# Meeting Two Strands and an Acidic Edge on a CN Hydrolase Domain

The target was a CN hydrolase domain-containing protein from Sordariomycetes, and its binder was a 67-residue minibinder. The site poses a mixed chemical problem. Two target strands offer backbone groups that need hydrogen-bond partners, oily side chains lie close by, and one stretch is rich in acids. A binder has to satisfy all three without burying a charge or a polar group that has no partner. The structures described here, and every change in binding, are a computational model's predictions, not observations.

Target sequence: MAADNKVYLIGGSIPEFNPQTKKHYNTSLIFDPAGNLLATYRKAHLFDVDIPGRVTYYESEYLDSGNKLGLIDLPDYGKVAVAICYDIRFPELATIATRKGAFALIYPSAFPIATGSIHWRLLAQARALDNQLYVALCGPARDTRGTLVAWGHSLVVDPMAQVVVEAEEKEAIVEWELDPDEITSTRKSIPVSGQRRFDIYPDVSAGAIQFEDSKLEEP

Starting design: RRRFRIEVRLFSDDDDDDEDDEIFSSPYRRYAASARDFLRDRGGDDDDDDLVARAMSYLVVLRPRRR

The two are predicted to dock like this:
Amino acid sequence: MAADNKVYLIGGSIPEFNPQTKKHYNTSLIFDPAGNLLATYRKAHLFDVDIPGRVTYYESEYLDSGNKLGLIDLPDYGKVAVAICYDIRFPELATIATRKGAFALIYPSAFPIATGSIHWRLLAQARALDNQLYVALCGPARDTRGTLVAWGHSLVVDPMAQVVVEAEEKEAIVEWELDPDEITSTRKSIPVSGQRRFDIYPDVSAGAIQFEDSKLEEP
Amino acid sequence: RRRFRIEVRLFSDDDDDDEDDEIFSSPYRRYAASARDFLRDRGGDDDDDDLVARAMSYLVVLRPRRR
Repeated sequence: MAADNKVYLIGGSIPEFNPQTKKHYNTSLIFDPAGNLLATYRKAHLFDVDIPGRVTYYESEYLDSGNKLGLIDLPDYGKVAVAICYDIRFPELATIATRKGAFALIYPSAFPIATGSIHWRLLAQARALDNQLYVALCGPARDTRGTLVAWGHSLVVDPMAQVVVEAEEKEAIVEWELDPDEITSTRKSIPVSGQRRFDIYPDVSAGAIQFEDSKLEEP
Repeated sequence: RRRFRIEVRLFSDDDDDDEDDEIFSSPYRRYAASARDFLRDRGGDDDDDDLVARAMSYLVVLRPRRR
């Protein structure tokens, strides 16, 4: 309608094959307002779980993990970070993206009901609280005919960790305005970002590989 | 100008479709076309339309807004 055709689009993830390396990835595509591919993000943390009585699945049997941060520059507006589903369980990724200037973390995700019912909202709130920014979890509507019955409940969390809008399990559009003043105000009031003690924290990785820059992957 | 209206799109994977013409408006059609091009450049096949439909079943739209 009064159509805001000039939008950025962040898709749900798709399988991607790289014919040069023969690797397969779980990949989200990001498009700019002109419709150009702005970026891709390859899921870094694959869903390898064995939850007795609920779900057993090893995504790493089929896919390779990505190793780039999904940090996307939106000219004139700032940066957002894109990550996928299971990535939300890893606060390190969210903290790195935030420290690199993201004002929102966007997670295209499909949780099964078993963990979605207890962790979906909790994880989004935790990432927003730790980093004092907006977090969006976007999942498909629940379809009981599929082999993976998704939780649904797409939501947005604000910098004070309030769930400001949440869908139910059915098809919906939820909307929220991301306000940089809310981020600034929250960080001024509770300024944890400047209070971290990186002078005394140990290297949590014990010699880890660092993230690569997020750019369009070249074949 | 530093504001975004986030719009989180959900819909089921069944193709019973119908009242979703707004879903396939210009921005969503651009996504679908460009996603097919991406898959084609990587040796895509007959399954590409299904993969794109799954990706479109949960989209995030960031709408730049003034102030």

In the starting design, binder strand 1 (F4 to L10) paired with target A172 to L178, and binder strand 2 (Y58 to P64) paired with target Y8 to G12. Binder R3 and R5 faced the target acids E175, E177, D179 and D181. Helix 2 covered target L9, F31 and L37.

## 1. R42H

This variant made one substitution, R42H, on binder helix 2. It was a better predicted binder than the starting design and became the current lead. R42 had packed on target E16 and P19 and formed a salt bridge with E16. H42 gave up that salt bridge, but its backbone hydrogen-bonded with the backbone of target F17, and it packed on F17 and P19. Histidine is compact yet still polar, which may suit this spot better than a long charged chain.

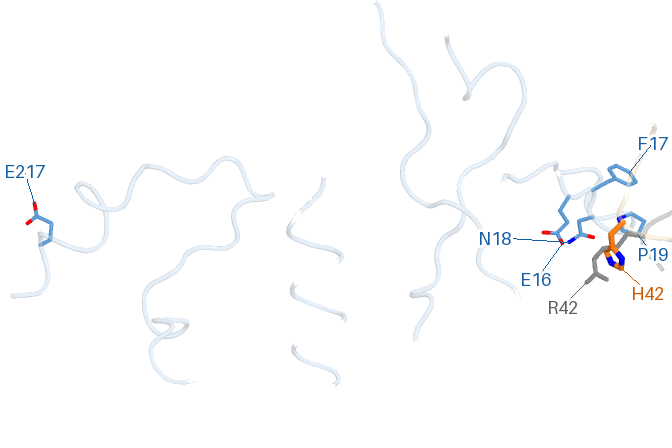
R42H, with the old side chain in gray, the new one in orange and target residues, including E16, F17 and P19, in blue. Dashes in these pictures mark polar contacts in a single prediction; a bond that most other predictions lack is treated as absent in the text.

## 2. R3Y and D13R

Two loop substitutions, R3Y and D13R, left predicted binding essentially unchanged, so the current lead stayed. R3 had bridged target E177, D179 and D181, whereas Y3 only packed on E177. D13 had sat near target D143, a like charge, and R13 made only slight contact there. Binder R67 gained a salt bridge with E177, which may have made up for part of the charge lost at position 3.

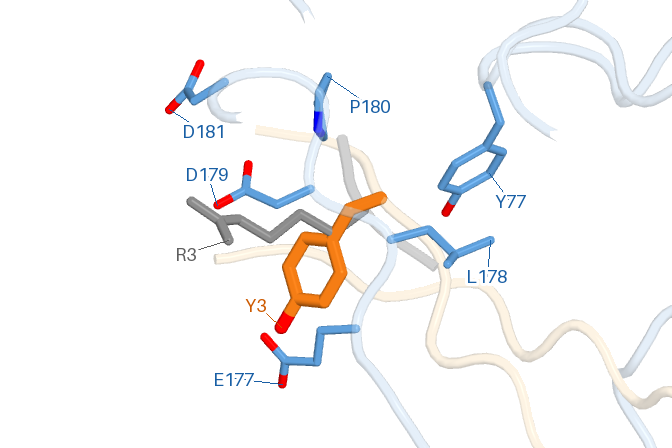
R3Y beside target Y77, E177, D179 and D181.

## 3. R2F, R3K and Y58D

This variant combined R2F and R3K near the start of the binder with Y58D on strand 2. It was a poorer predicted binder, and the current lead was kept. F2 lost the side chain's hydrogen bond to the backbone of target D76, and K3 kept a salt bridge with D179 alone. Y58 had packed on target G12, P108, C138, G139 and P140 and hydrogen-bonded to G12 and S13. D58 kept only the packing on the last three. A small charged side chain is probably a poor stand-in for a large aromatic one here, though the three substitutions cannot be separated.

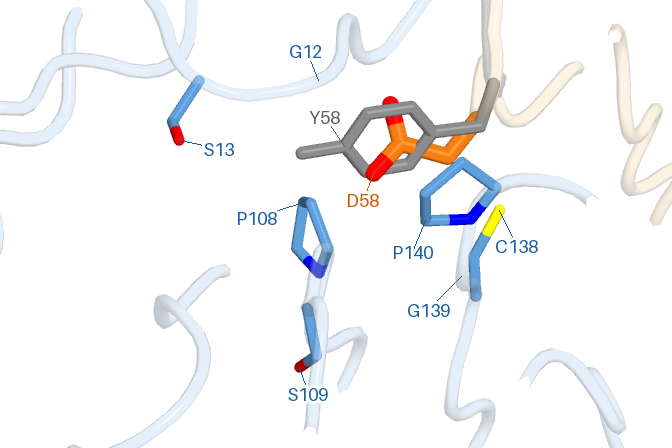
Y58D among target G12, S13, P108, C138, G139 and P140.

## 4. F4W, D15R and A35G

The substitutions were F4W on strand 1, D15R in a loop and A35G on helix 2. No real change in binding was predicted, and the current lead stayed in place. F4 had packed on target Y8, L74, Y77, F103 and L178 and paired with the backbone of L178. W4 packed on Y77 and P180 instead, without that pairing. R3 lost its salt bridges with E177 and D179 while R5 gained one with E177, a trade that may have kept the charge balance similar. Residue 15 had no steady target contact in either form, and residue 35 stayed only lightly in touch with L29 and F31.

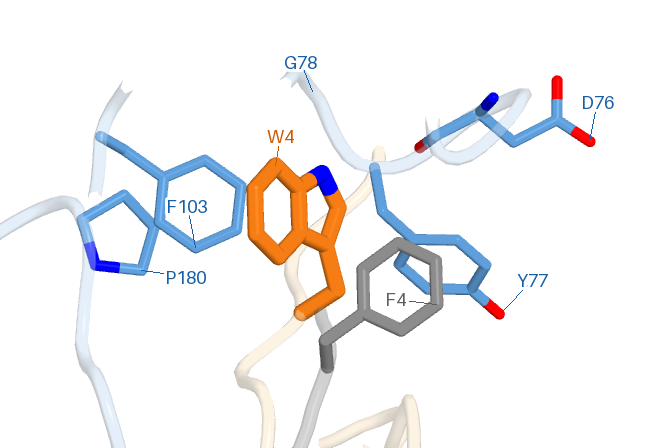
F4W near target D76, Y77, F103 and P180, with the old binder laid onto the new pose.

## 5. A55R and Y58F

This variant paired A55R on helix 3 with Y58F on strand 2. It was predicted to destabilize the complex severely, and the current lead was retained. A55 had formed a backbone hydrogen bond with target G12, and the hydroxyl-bearing Y58 had reached the backbone of S13. The model could not place this variant reliably, so its new contacts cannot be read. A long, charged arginine in place of a small alanine may have been hard to fit, but Y58F could also have contributed.

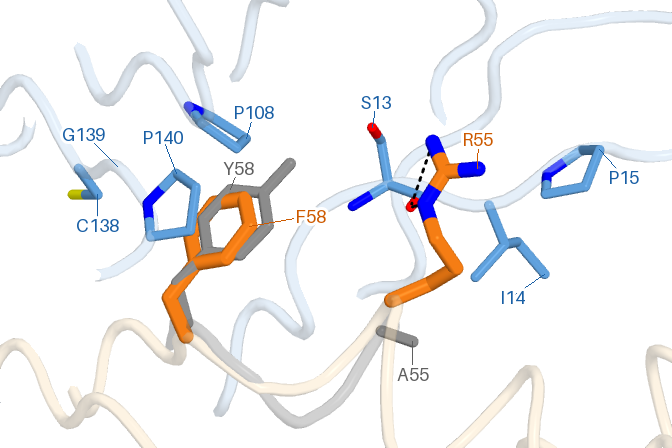
Y58F and A55R near target S13, P15, P108, C138 and P140.

## 6. R54I and Y58G

Here R54I on helix 3 came with Y58G on strand 2. The result was a large predicted loss, and the current lead stood. R54 had packed on target P15, and Y58 had made the broad set of contacts described above. Again the model gave no trustworthy placement. Glycine has no side chain with which to replace tyrosine's packing, a likely part of the problem, although R54I was not tested separately.

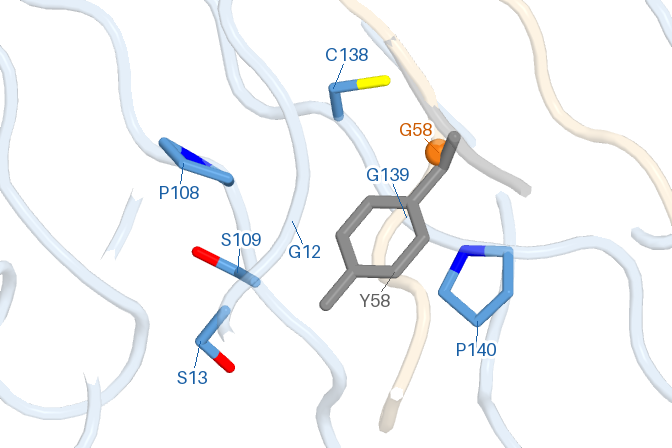
Y58G near target G12, S13, P108, C138, G139 and P140.

## 7. H42Y

The single substitution H42Y returned to helix 2. It made a poorer predicted binder, so H42 remained in the current lead. H42 had hydrogen-bonded through its backbone with target F17 and packed on F17 and P19. Y42 lost that bond and only grazed P15, E16 and F17. Tyrosine's greater bulk may have kept the chain from settling as closely.

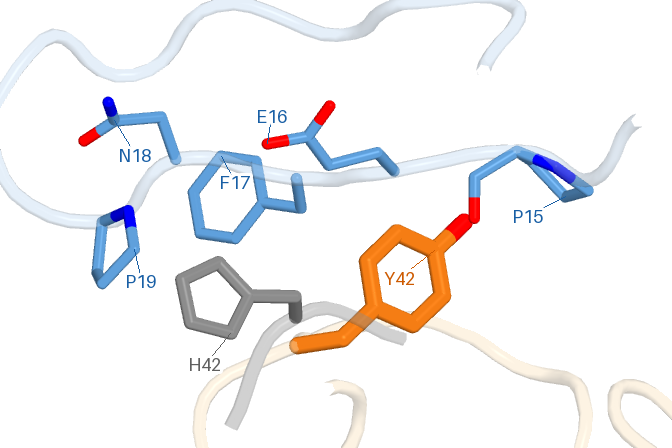
H42Y near target P15, E16, F17 and P19.

## 8. E7D and A35E

E7D on strand 1 was combined with A35E on helix 2. This variant was a far poorer predicted binder, and the current lead was unchanged. E7 had packed on target E175 despite their like charges, while D7 lay near another acid, E177. E35 gained a side-chain hydrogen bond to the backbone of F17. The whole pose shifted, and R3 lost its salt bridges with E177 and D179. Added negative charge near an acidic target may have hurt, but neither substitution was isolated.

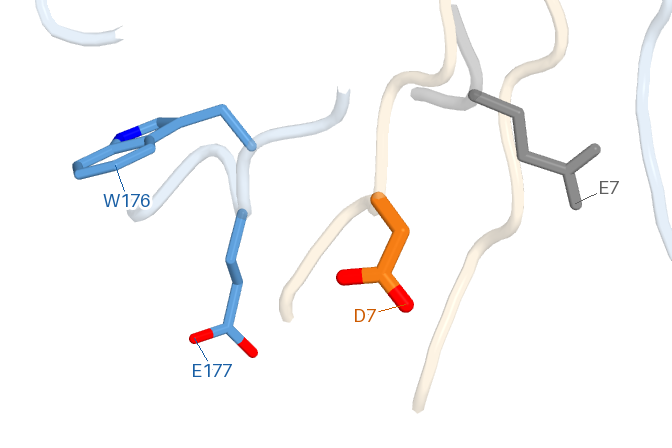
E7D near target W176 and E177, with the old binder laid onto the new pose.

## 9. Y31W

Y31W, on helix 2, was tested alone. It was predicted to destabilize the complex, and the current lead held. Y31 had packed on target V7, L9, F31 and G35, and its side chain had hydrogen-bonded to the backbone of N5 and V7. W31 kept the packing but exchanged those bonds for one to the backbone of D32. Tryptophan's larger size may be less well accommodated here.

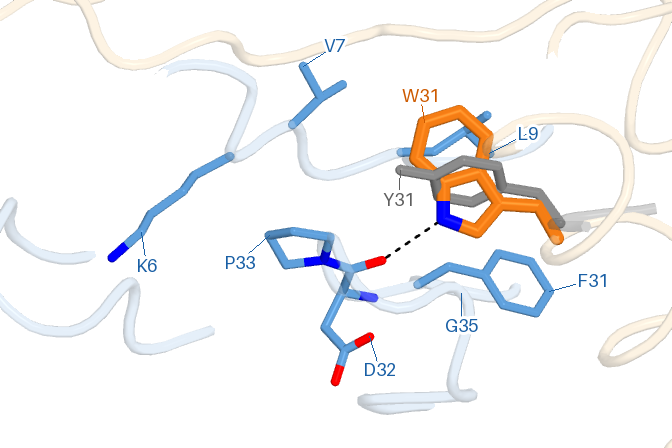
Y31W near target V7, L9, F31, D32 and G35.

## 10. L10A and D46R

L10A on strand 1 was joined by D46R in a loop. Together they gave a predicted gain, and this variant became the current lead. A10 lost packing on target S154 and A172 but kept its backbone hydrogen bond with A172. D46 had hardly met P15, whereas R46 packed on it, as a longer side chain plausibly could. Binder R54 also gained a hydrogen bond to the backbone of S13. The gain belongs to the pair, not to either substitution alone.

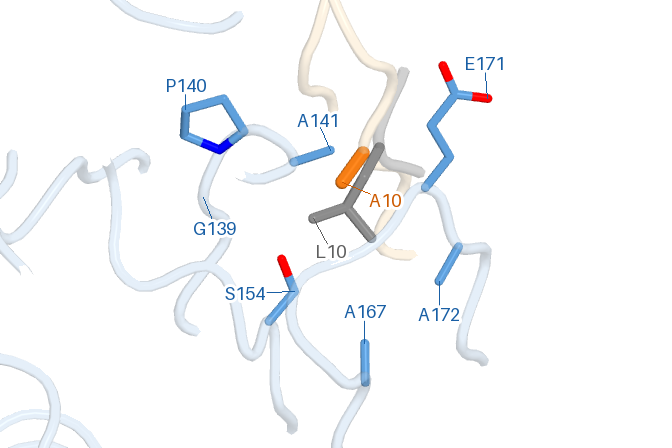
L10A near target P140, S154 and A172.

## 11. D13S, H42I and L62V

This variant carried D13S in a loop, H42I on helix 2 and L62V on strand 2. It was a much poorer predicted binder, and the current lead was kept. I42 packed on target E16 and F17 but lost the backbone bond with F17. V62 still paired with the backbone of Y8, while its packing moved from V80 to L74. Residue 13 barely changed its contact with D143. Loss of histidine's polarity may have mattered, but the contacts do not fully explain so large a drop.

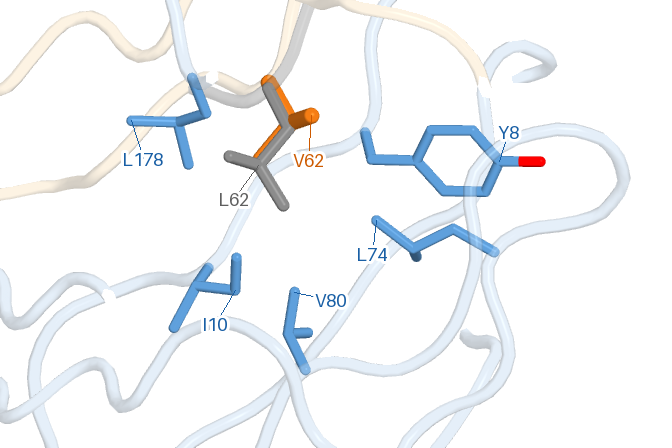
L62V near target Y8, I10, L74 and V80.

## 12. A35M and L59V

The substitutions were A35M on helix 2 and L59V on strand 2. Predicted binding was level with that of the current lead, which stayed. M35 packed on target L29 as well as F31, and V59 packed on L9 and G11, where L59 had met L9 alone. These are exchanges of one oily side chain for another, which may be why the effect was small.

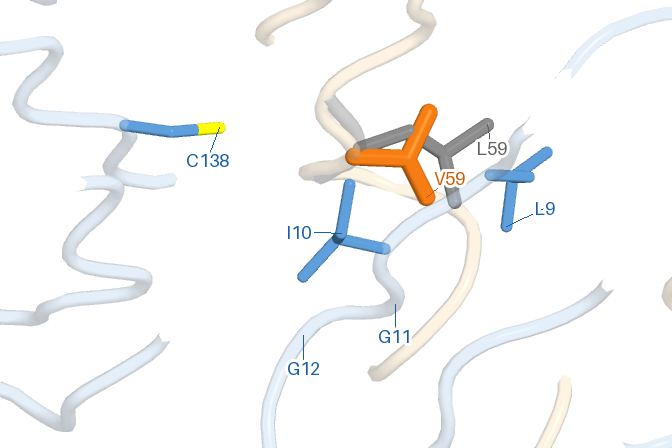
L59V near target L9, I10 and G11.

## 13. F4W, Y31I and F38Y

F4W on strand 1 was combined with Y31I and F38Y on helix 2. The variant was predicted to bind about as well as the current lead and did not replace it. W4 kept packing on target Y8, L74, Y77 and L178 and the backbone pairing with L178, losing only F103. I31 lost the hydrogen bond to the backbone of V7 but still packed on L9, F31 and G35. Y38 kept F38's packing on E16, L29, L37 and T40 and added a hydrogen bond to E16, as its polar hydroxyl would allow.

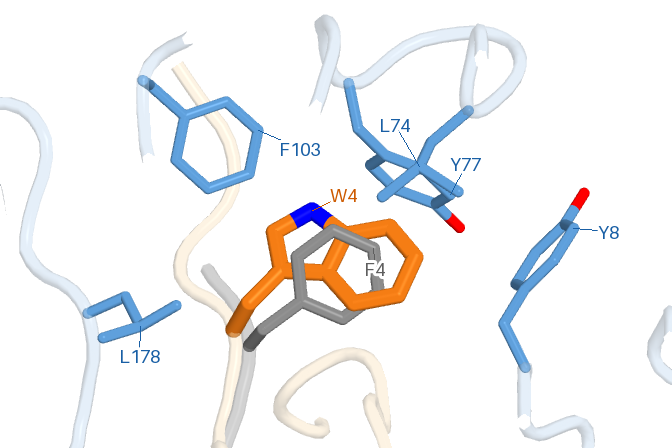
F4W near target Y8, L74, Y77, F103 and L178.

## 14. Y31I, A35M and L59V

Y31I and A35M on helix 2 were made with L59V on strand 2. No meaningful change was predicted, and the current lead remained. I31 still packed on target L9 and F31, M35 on F31 and V59 on L9. The oily contacts largely survived, a plausible reason for the even result.

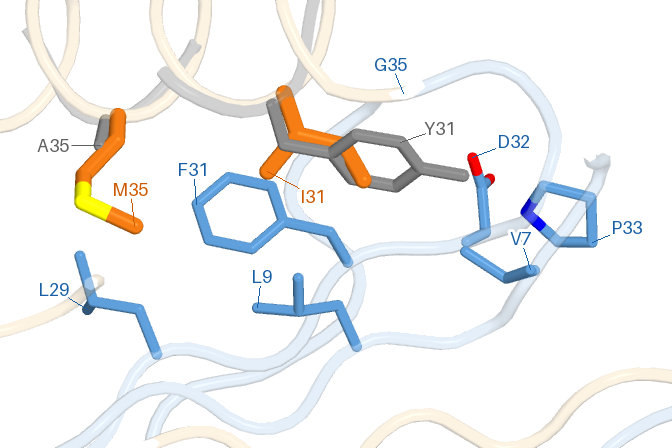
Y31I and A35M near target V7, L9, L29, F31 and G35.

## 15. F4W, A35M and F38Y

This variant joined F4W on strand 1 to A35M and F38Y on helix 2. It was a better predicted binder and became the current lead. W4 packed on target Y8, L74, P75 and Y77 and kept the backbone pairing with L178. M35 packed on F31, and Y38 again hydrogen-bonded to E16. It differed from variant 13 only in keeping Y31 and adding M35, so either or both may account for the better result. The contacts do not settle which.

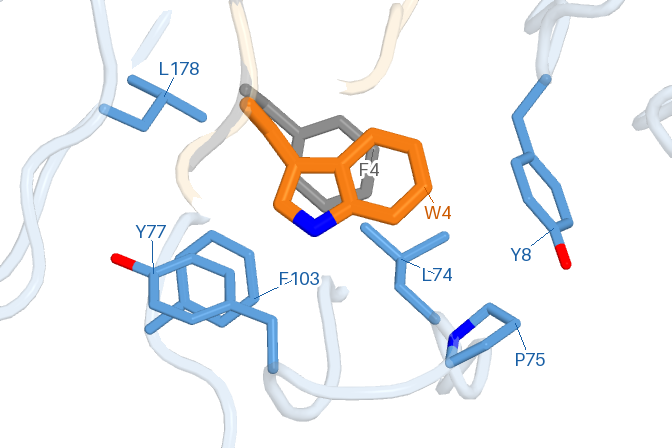
F4W near target Y8, L74, P75, Y77 and L178.

## 16. E22R

E22R changed one residue on helix 1. Predicted binding was practically the same, and the current lead was retained. Neither E22 nor R22 had a steady target contact, which fits the absence of an effect even though the charge was reversed.

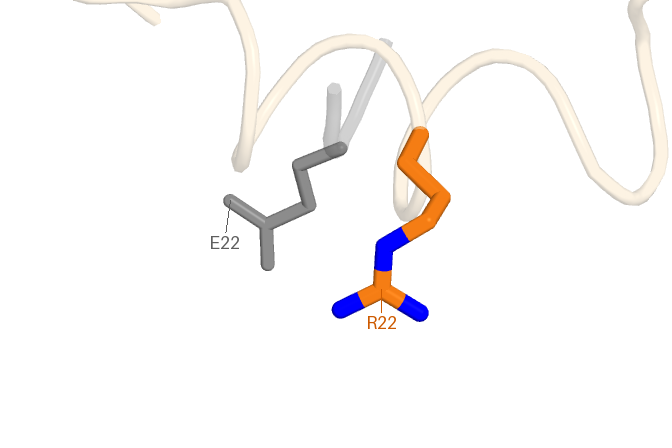
E22R, with no target residue close enough to be drawn.

## The final design

The best design overall was variant 15, which carried R42H, L10A, D46R, F4W, A35M and F38Y. It was predicted to bind far better than the starting design.

Final design: RRRWRIEVRAFSDDDDDDEDDEIFSSPYRRYAASMRDYLRDHGGDRDDDDLVARAMSYLVVLRPRRR

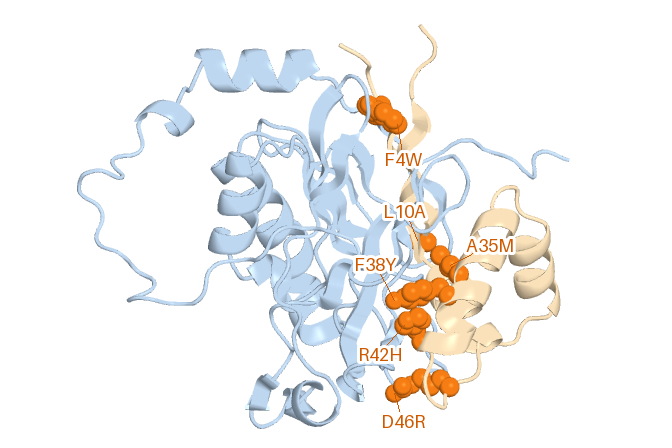
The whole final complex, with the target in pale blue, the binder in pale orange and the side chains that differ from the start as orange spheres.

## What this target wants from a binder

The predictions favor a binder that pairs its strands with both target strands: residues 4 to 10 against A172 to L178, and 58 to 62 against Y8 to G12. Position 58 looks best as tyrosine, which combines aromatic packing with hydrogen bonds to G12 and S13. Aspartate, phenylalanine and glycine all appeared in losing variants, though never alone. Small A55 beside G12 is also worth keeping, with arginine there a suspect rather than a proven fault.

Position 42 has the clearest case: histidine outranked arginine and tyrosine in single substitutions, and isoleucine appeared in a losing set. Position 31 accepts tyrosine, and isoleucine in company, but tryptophan alone was worse. Position 35 tolerates small or oily side chains, and glutamate is best avoided. Aromatic residues suit positions 4 and 38. Tryptophan and tyrosine there belonged to the final gain, but also to a neutral set.

Near target E175, E177, D179 and D181, basic residues such as R3 and R5 make sense, although tyrosine at position 3 was tolerated alongside D13R. Extra acids on this side are a risk. Alanine at position 10 and arginine at 46 are favored as a pair, with their separate contributions still unknown.